Interviewer: A phenylalanine on one of the target's helices stands out at this site. The target is a glycoside hydrolase family 19 catalytic domain-containing protein from Cyanophyceae, possibly just one domain of it.

Its sequence is: MARLERFAPHINATLTEFEINTPLRRAHFLAQLAHESGEFNYVEEIASGAAYEGRTDLGNTQPGDGRRFKGRGLIQITGYFNYRACGDALGIDLVQQPHLLSRDDLACRSAGWFWDWQQINRAADADDVEWVTYVINGGYNGFRDRVTKLAAAKAAFGLA

The starting nanobody is: QVQLQESGGGVVGPGGSLRLACAFSGRPFRNYIMAWFRQTPGEERDFVAAILASGSVTSYGDFVEGRFTITRDNAKNTVNLQMNFLKPEDTADYYCAAVEGSVKGGGFDYWGQGTQVTVSS

Backbone model:
């Protein structure tokens, strides 16, 4: 609760900016963010990012890119490609200043950006948590937790 | 069921040019990072170039040295690789690859069959 209140004004702005604007869309969005951020506890990956060095699928082709572009924000944006694309979309130079993704406002906005880029509202409108999870995770890690958090979020928005 | 089909490979003399194309189908193209890799027998695949949905964010392997340009046409669901000033060292099978954008990546999931580029005198 208190950790969520820290982000609440920024989450609300994000929901508006990226048209996450029905109770069902909001429930799915918050459930995934809660899972990815450890219930809004983390905005920066604890590990150094060394594991991401040389990852061409992430665009980490220069020495130090893995450390530089480690996971940040409520949805854990990772890699040069994602930082660059997010920065271009938000009008912020995240390649030069990657730490800005840990700032409360951009930690939220980057999640909204990714959601919009991947058109996740379509999966949320179908109430398809499996589809939403796959797009965000690239698999189903933590799926039971995401379903539990979705049920809680739905109840909070009066859907259950 | 993403499907990728390369075309445009062939034989060219040193210093020549080729334009590779890759047709993408089966899923919304805008959600995908598109890439080209190349491989010679007995070697790991070398990263050539990648391009994001916007078309303005690209990355190139160091050996490209400004000679190749990746582009994408979101209306036609194609990605292209313009290769100029080709060298014998560029002889390889060239593969189109795709991955749906995700927060942490996971490697390229989809690969075409490849198209052969041969640079010979």
């Amino acid at each position: 609760m208190a950790r969520l209140e820290r982000f609440a004004p920024h989450i609300n702005a994000t929901l508006t900016e990226f048209e996450i604007n029905t109770p069902l869309r909001r429930a799915h969005f918050l459930a995934q963010l809660a899972h990815e951020s450890g219930e809004f506890n983390y905005v920066e990956e604890i590990a150094s990012g060394a594991a991401y060095e040389g990852r061409t699928d992430l665009g980490n082709t220069q020495p130090g890119d893995g450390r530089r572009f480690k996971g940040r924000g409520l949805i854990q944006i990772t890699g040069y490609f994602n930082y660059r694309a997010c920065g271009d979309a938000l009008g912020i130079d995240l390649v030069q200043q990657p730490h800005l993704l840990s700032r409360d406002d951009l930690a939220c906005r980057s999640a909204g950006w990714f959601w919009d880029w991947q058109q996740i509202n379509r999966a949320a409108d179908a109430d398809d948590v499996e589809w939403v999870t796959y797009v965000i995770n690239g698999g189903y890690n933590g799926f039971r937790d995401r379903v539990t958090k979705l049920a809680a979020a739905k109840a909070a928005f009066g859907l259950a | 069921q993403v499907q990728l089909q390369e075309s445009g490979g062939g034989v060219v003399g040193p210093g020549g040019s080729l334009r590779l194309a890759c047709a993408f189908s089966g899923r919304p193209f805008r959600n995908y990072i598109m890439a080209w890799f190349r491989q010679t027998p007995g070697e790991e695949r070398d990263f050539v170039a990648a391009i994001l949905a916007s078309g303005s964010v690209t990355s190139y392997g160091d050996f490209v040295e400004g000679r190749f340009t990746i582009t994408r046409d979101n209306a036609k669901n194609t990605v292209n690789l313009q290769m100029n000033f080709l060298k014998p060292e560029d002889t390889a099978d060239y593969y189109c690859a795709a991955v749906e954008g995700s927060v942490k990546g996971g490697g390229f999931d989809y690969w075409g069959q490849g198209t052969q580029v041969t640079v010979s005198s």

How do they meet?

Designer: Numbering each chain sequentially, that residue is target Phe81, surrounded by binder Ile33, Ala50, Leu52 and Ser59. The binder's CDR3 loop runs past target Asn82, Thr78 and Asp57. Every structure here is modelled, and every verdict on binding comes from a calculation, not a measurement.

Interviewer: What happens in the trial of V57E, G101D and G106V?

Designer: Computed binding goes down sharply. Binder Val57 originally rests against target Arg84, and the Gly106 backbone hydrogen-bonds to target Asp57. The variant has no reliable placement, so no single swap can be blamed.

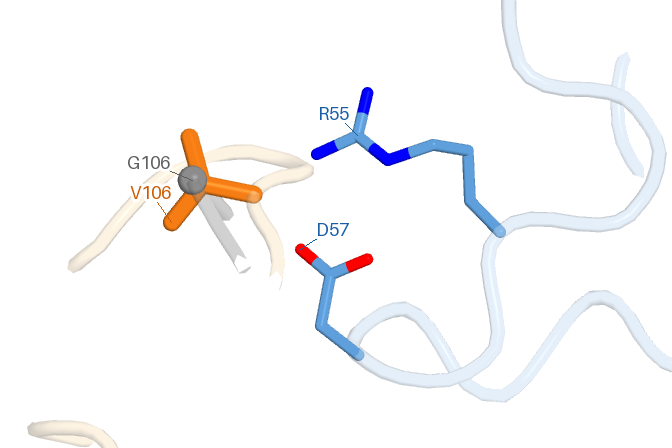
G106V, overlaid on the earlier pose near target Arg55 and Asp57, with the old side chain gray, the new orange and target residues blue. Each close-up shows one of several predicted models, with close polar atoms joined by dashes; a bond that most other predictions lack is treated as absent in the text.

Interviewer: And S59K with G107Y?

Designer: They are predicted to be very harmful. Binder Ser59 starts against target Phe81, with Gly107 bonding through its backbone to target Asp57. Larger side chains may crowd these spots, but the model is too uncertain to show it.

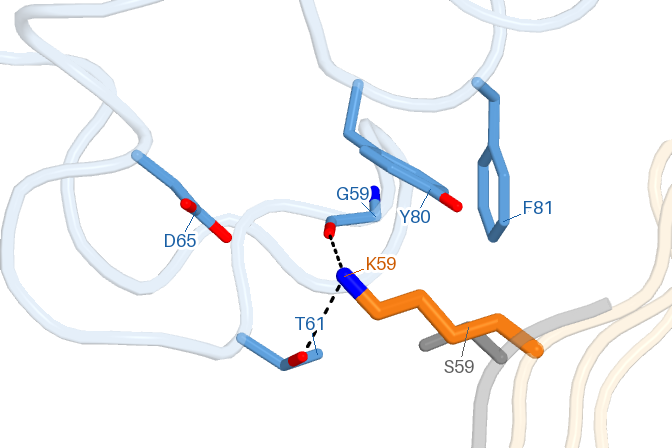
S59K near target Thr61, Asp65 and Phe81.

Interviewer: What about E100R and K104R?

Designer: The pair comes out far ahead in the prediction and becomes the parent sequence. Binder Glu100 only grazes the target, whereas Arg100 hydrogen-bonds to target Gln118. Lys104 lies against target Thr78; Arg104 instead forms a salt bridge with target Glu36, contacts Gln76 and bonds through its backbone to Arg55. Arginine's reach and multiple hydrogen-bond donors plausibly suit both spots, although binder Arg30 loses a bond to target Gln119.

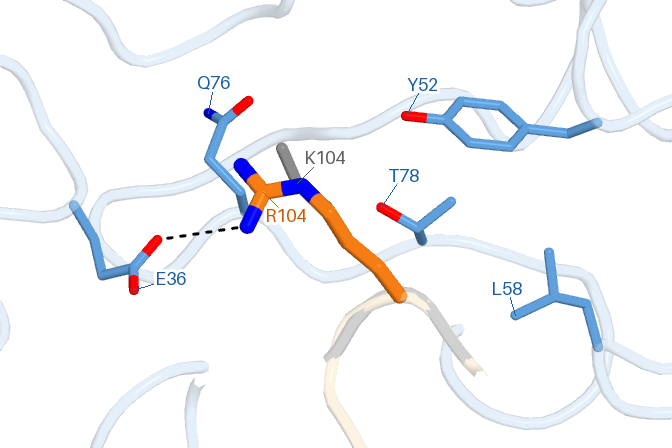
K104R among target Glu36, Gln76 and Thr78.

Interviewer: How do G105E and G107Y fare?

Designer: The predicted effect is strongly negative. Binder Glu105 gains no real contact, and Tyr107 trades the backbone bond to target Asp57 for contact with Arg55. Both new binder arginines lose a hydrogen bond, suggesting the loop shifts without these flexible glycines.

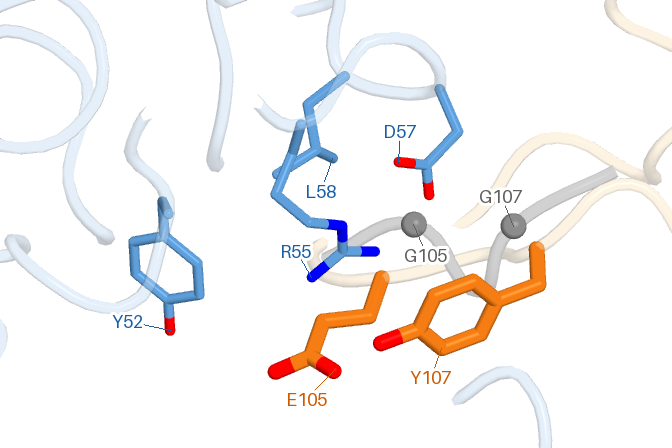
G105E and G107Y beside target Arg55 and Asp57.

Interviewer: Suppose we take N31L and L52T?

Designer: They come out behind in the prediction. Binder Asn31 hydrogen-bonds to target Trp117, Gln118 and Gln119. Leucine's side chain cannot do that, and only the backbone bond to Gln118 survives. Binder Thr52 still contacts target Phe81, so the lost polar bonds seem the likelier cause.

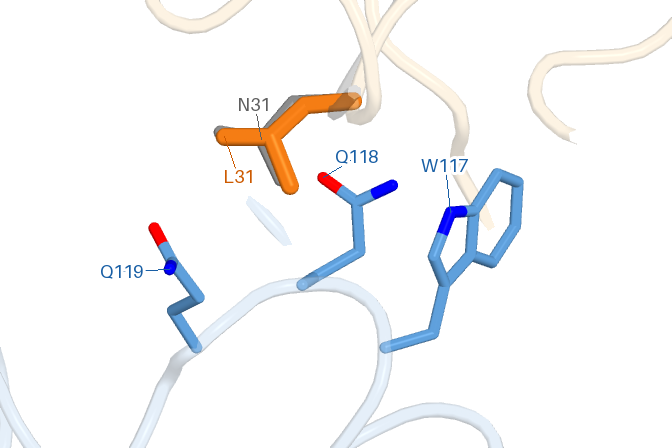
N31L beside target Trp117, Gln118 and Gln119.

Interviewer: What if S59K is paired with G105S?

Designer: Computed binding drops steeply. Binder Lys59 keeps serine's bond to target Thr61 and adds a salt bridge with Asp65, while Ser105 gains a backbone bond to target Arg55. Binder Arg30 and Arg104 lose contacts, but the balance doesn't explain so large a fall.

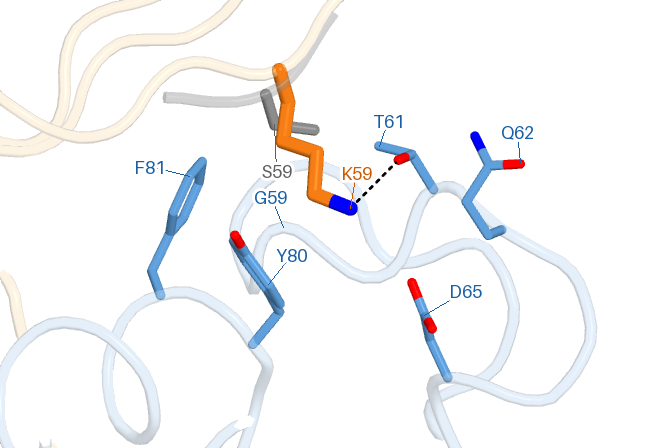
S59K with target Thr61, Asp65, Tyr80 and Phe81.

Interviewer: And N31L, I33P and L52R together?

Designer: That trial is predicted to be highly deleterious, with no dependable pose. It removes the amide of binder Asn31 and replaces two hydrophobic neighbours of target Phe81. Proline may also distort the backbone.

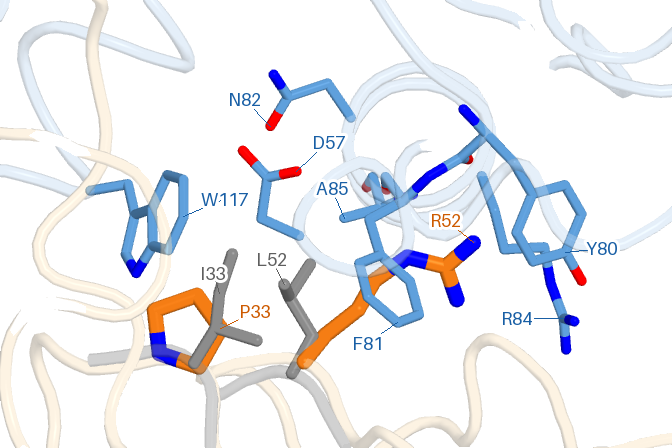
L52R and I33P, overlaid on the earlier pose around target Phe81.

Interviewer: How about G101F, R104K, G106S and F108E?

Designer: They fall far behind in the prediction. Binder Phe101 gains contact with target Asn82 and Trp117, but Lys104 lacks the Glu36 salt bridge. Binder Ser106 loses the backbone bond to target Asp57, and Glu108 gives up phenylalanine's packing against Thr56 and Asp57. The loop's hold on that edge appears to loosen.

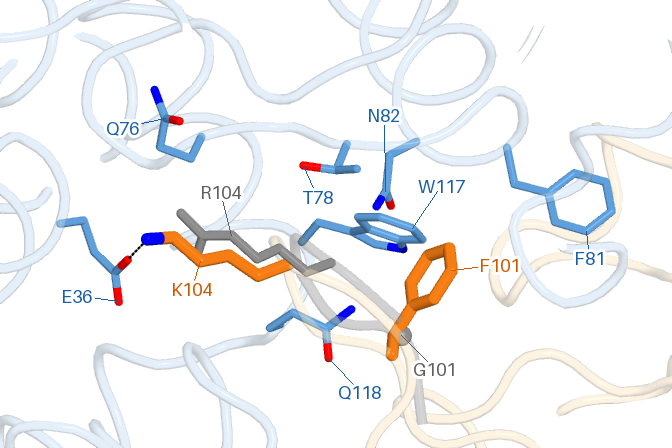
R104K and G101F near target Glu36, Gln76, Asn82 and Trp117.

Interviewer: What do T58W, S59Y, R100T and G101Q do?

Designer: Their predicted effect is very negative. They replace binder Ser59 and Arg100, which bond to target Thr61 and Gln118, and enlarge two residues that make little contact. Without a trustworthy pose, the cause stays open.

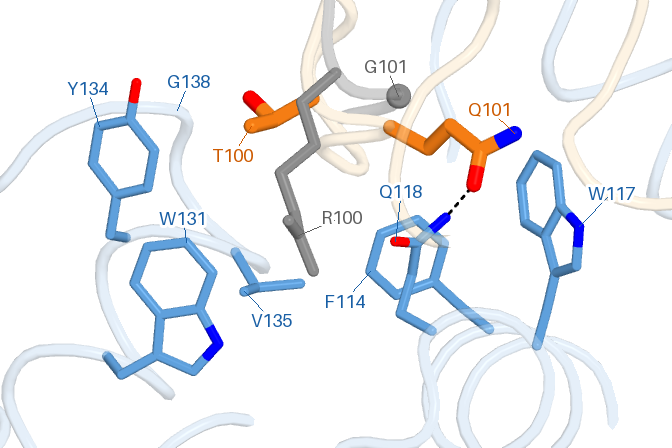
G101Q and R100T near target Trp117, Gln118 and Val135.

Interviewer: And T58F with G105K?

Designer: These are predicted to be severely harmful. In the parent sequence, Thr58 merely brushes target Tyr80 and Phe81, and Gly105 skims target Arg55, Asp57 and Leu58. The variant finds no convincing position, so contacts offer no explanation.

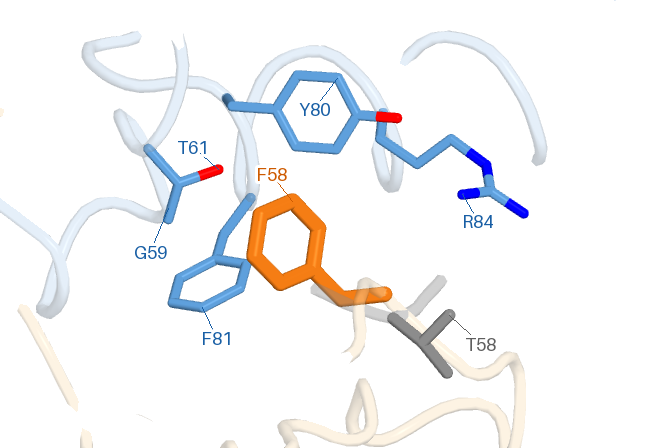
T58F near target Tyr80 and Phe81.

Interviewer: What comes of S56A, V57I and G106R?

Designer: Computed binding goes up, and all three enter the parent sequence. Binder Arg106 keeps the backbone bond to target Asp57, adds a hydrogen bond to Tyr134 and lies against Gly138. Its reach may be the advantage, since binder Ile57 contacts target Phe81, Arg84 and Ala85 just as valine does, and Ala56 stays peripheral. Binder Val103 also gains a backbone bond to target Ile136.

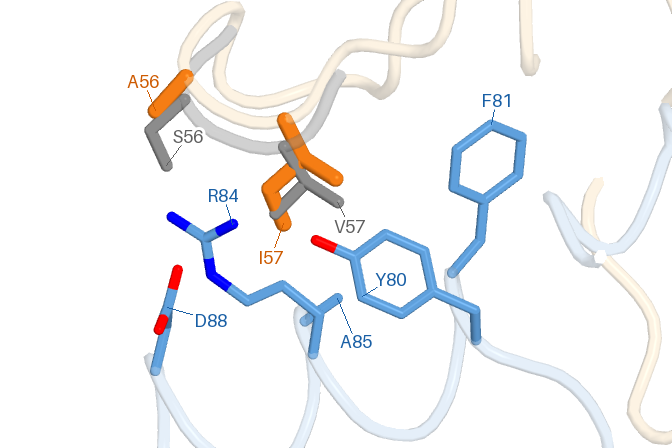
V57I and S56A near target Phe81, Arg84 and Ala85.

Interviewer: What about I33Y and G105I?

Designer: The predicted effect is heavily negative. Binder Tyr33 keeps target Phe81 and adds Trp117 and a bond to Asn82, while Ile105 engages target Arg55 and Asp57. Yet binder Ile57 leaves target Phe81, and Asn31 loses its bond to Gln119. The added bulk may displace neighbours.

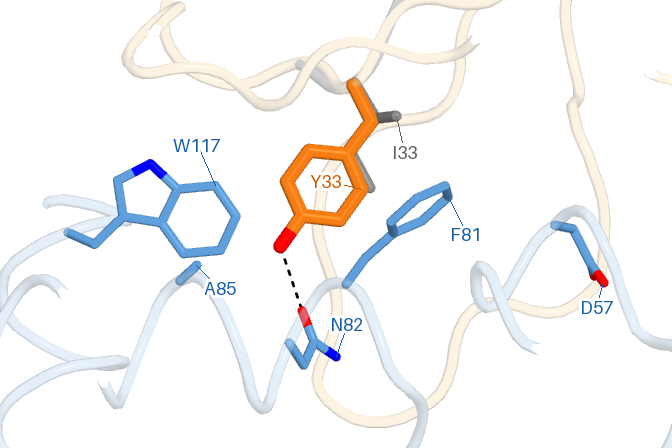
I33Y among target Phe81, Asn82 and Trp117.

Interviewer: How does a trial of I57T, S102T and R104K go?

Designer: It comes out behind in the prediction. Binder Thr57 loses target Ala85, while Thr102 keeps the backbone bond to target Asn82 and adds contact with Gly138. In this parent sequence, Arg104 pairs with target Glu45. Lysine keeps that salt bridge but drops the bonds to target Tyr52 and Gln76, so charge alone may not suffice.

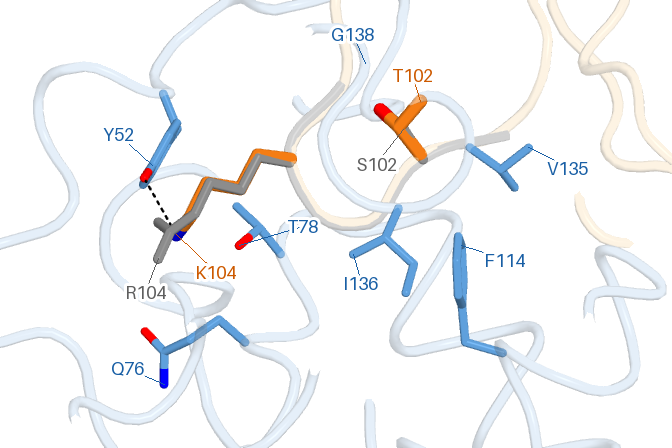
R104K and S102T near target Tyr52, Gln76, Thr78 and Gly138.

Interviewer: And R27N, P28L, I57D and G105P?

Designer: They are predicted to be strongly deleterious. Binder Asn27 loses target Trp131, Leu28 hardly engages, and Pro105 gains contacts around target Asp57. Binder Asp57 forms a salt bridge with target Arg84, but leaves Phe81 and approaches target Asp88, whose like charge may repel it.

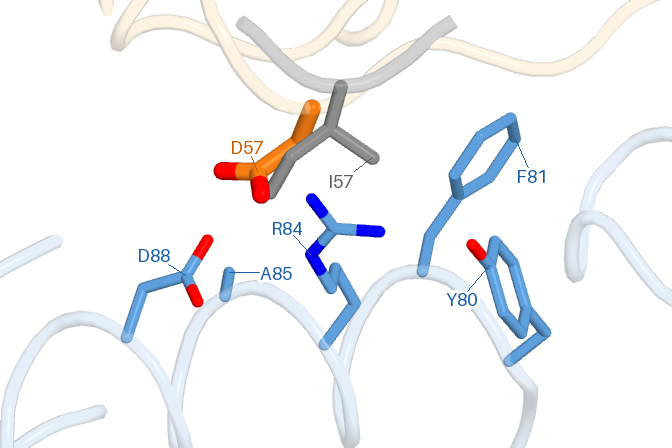
I57D near target Phe81, Arg84 and Asp88.

Interviewer: What about T58I, G101M, S102T and F108Y?

Designer: They are predicted to be helpful and are carried forward. Binder Met101 settles against target Trp117 and Gln118, which glycine scarcely reaches; a flexible, nonpolar chain plausibly fits there. Binder Thr102 adds contact with target Val135 and Gly138, and Tyr108 adds a hydrogen bond to the target Thr56 backbone. Binder Ile58 remains marginal. The swaps cannot be credited separately.

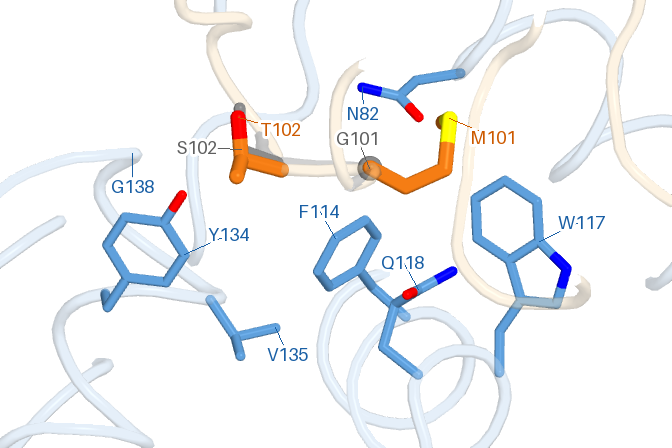
S102T and G101M near target Asn82, Trp117, Gln118 and Val135.

Interviewer: Which design is best overall?

Designer: That one, with a confidently modelled interface and predicted binding far above the start.

Its sequence is: QVQLQESGGGVVGPGGSLRLACAFSGRPFRNYIMAWFRQTPGEERDFVAAILASGAIISYGDFVEGRFTITRDNAKNTVNLQMNFLKPEDTADYYCAAVRMTVRGRGYDYWGQGTQVTVSS

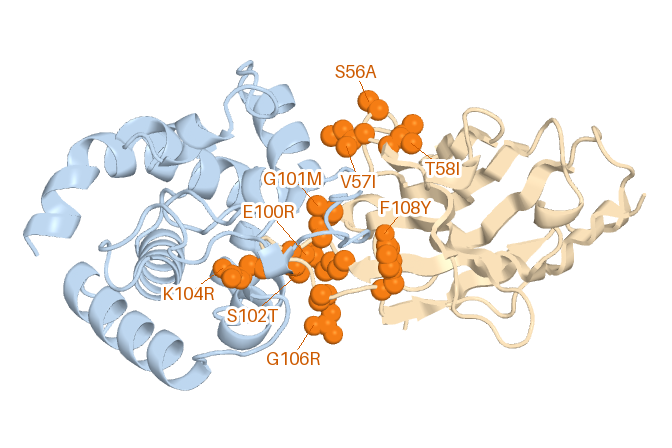
The final complex, target pale blue and binder pale orange, with side chains that differ from the start as orange spheres.

Interviewer: So what does this target want from a binder?

Designer: The predictions favor compact hydrophobic residues at binder positions 33, 50, 52 and 57 around target Phe81, with a small serine at 59. Binder Asn31 supplies polar partners for target Gln118 and Gln119. In CDR3, Val103 sits against target Ile75, Phe114 and Ile136, held by backbone bonds. Around it, the predictions favor arginines at binder positions 100, 104 and 106, methionine at 101, threonine at 102 and an aromatic ring at 108.

They argue against replacing binder Gly105 or Gly107, against acids at 57 and against large rings at 58. Those warnings come from combined swaps, so they are tendencies. An extra salt bridge is no guarantee, especially when existing contacts are lost.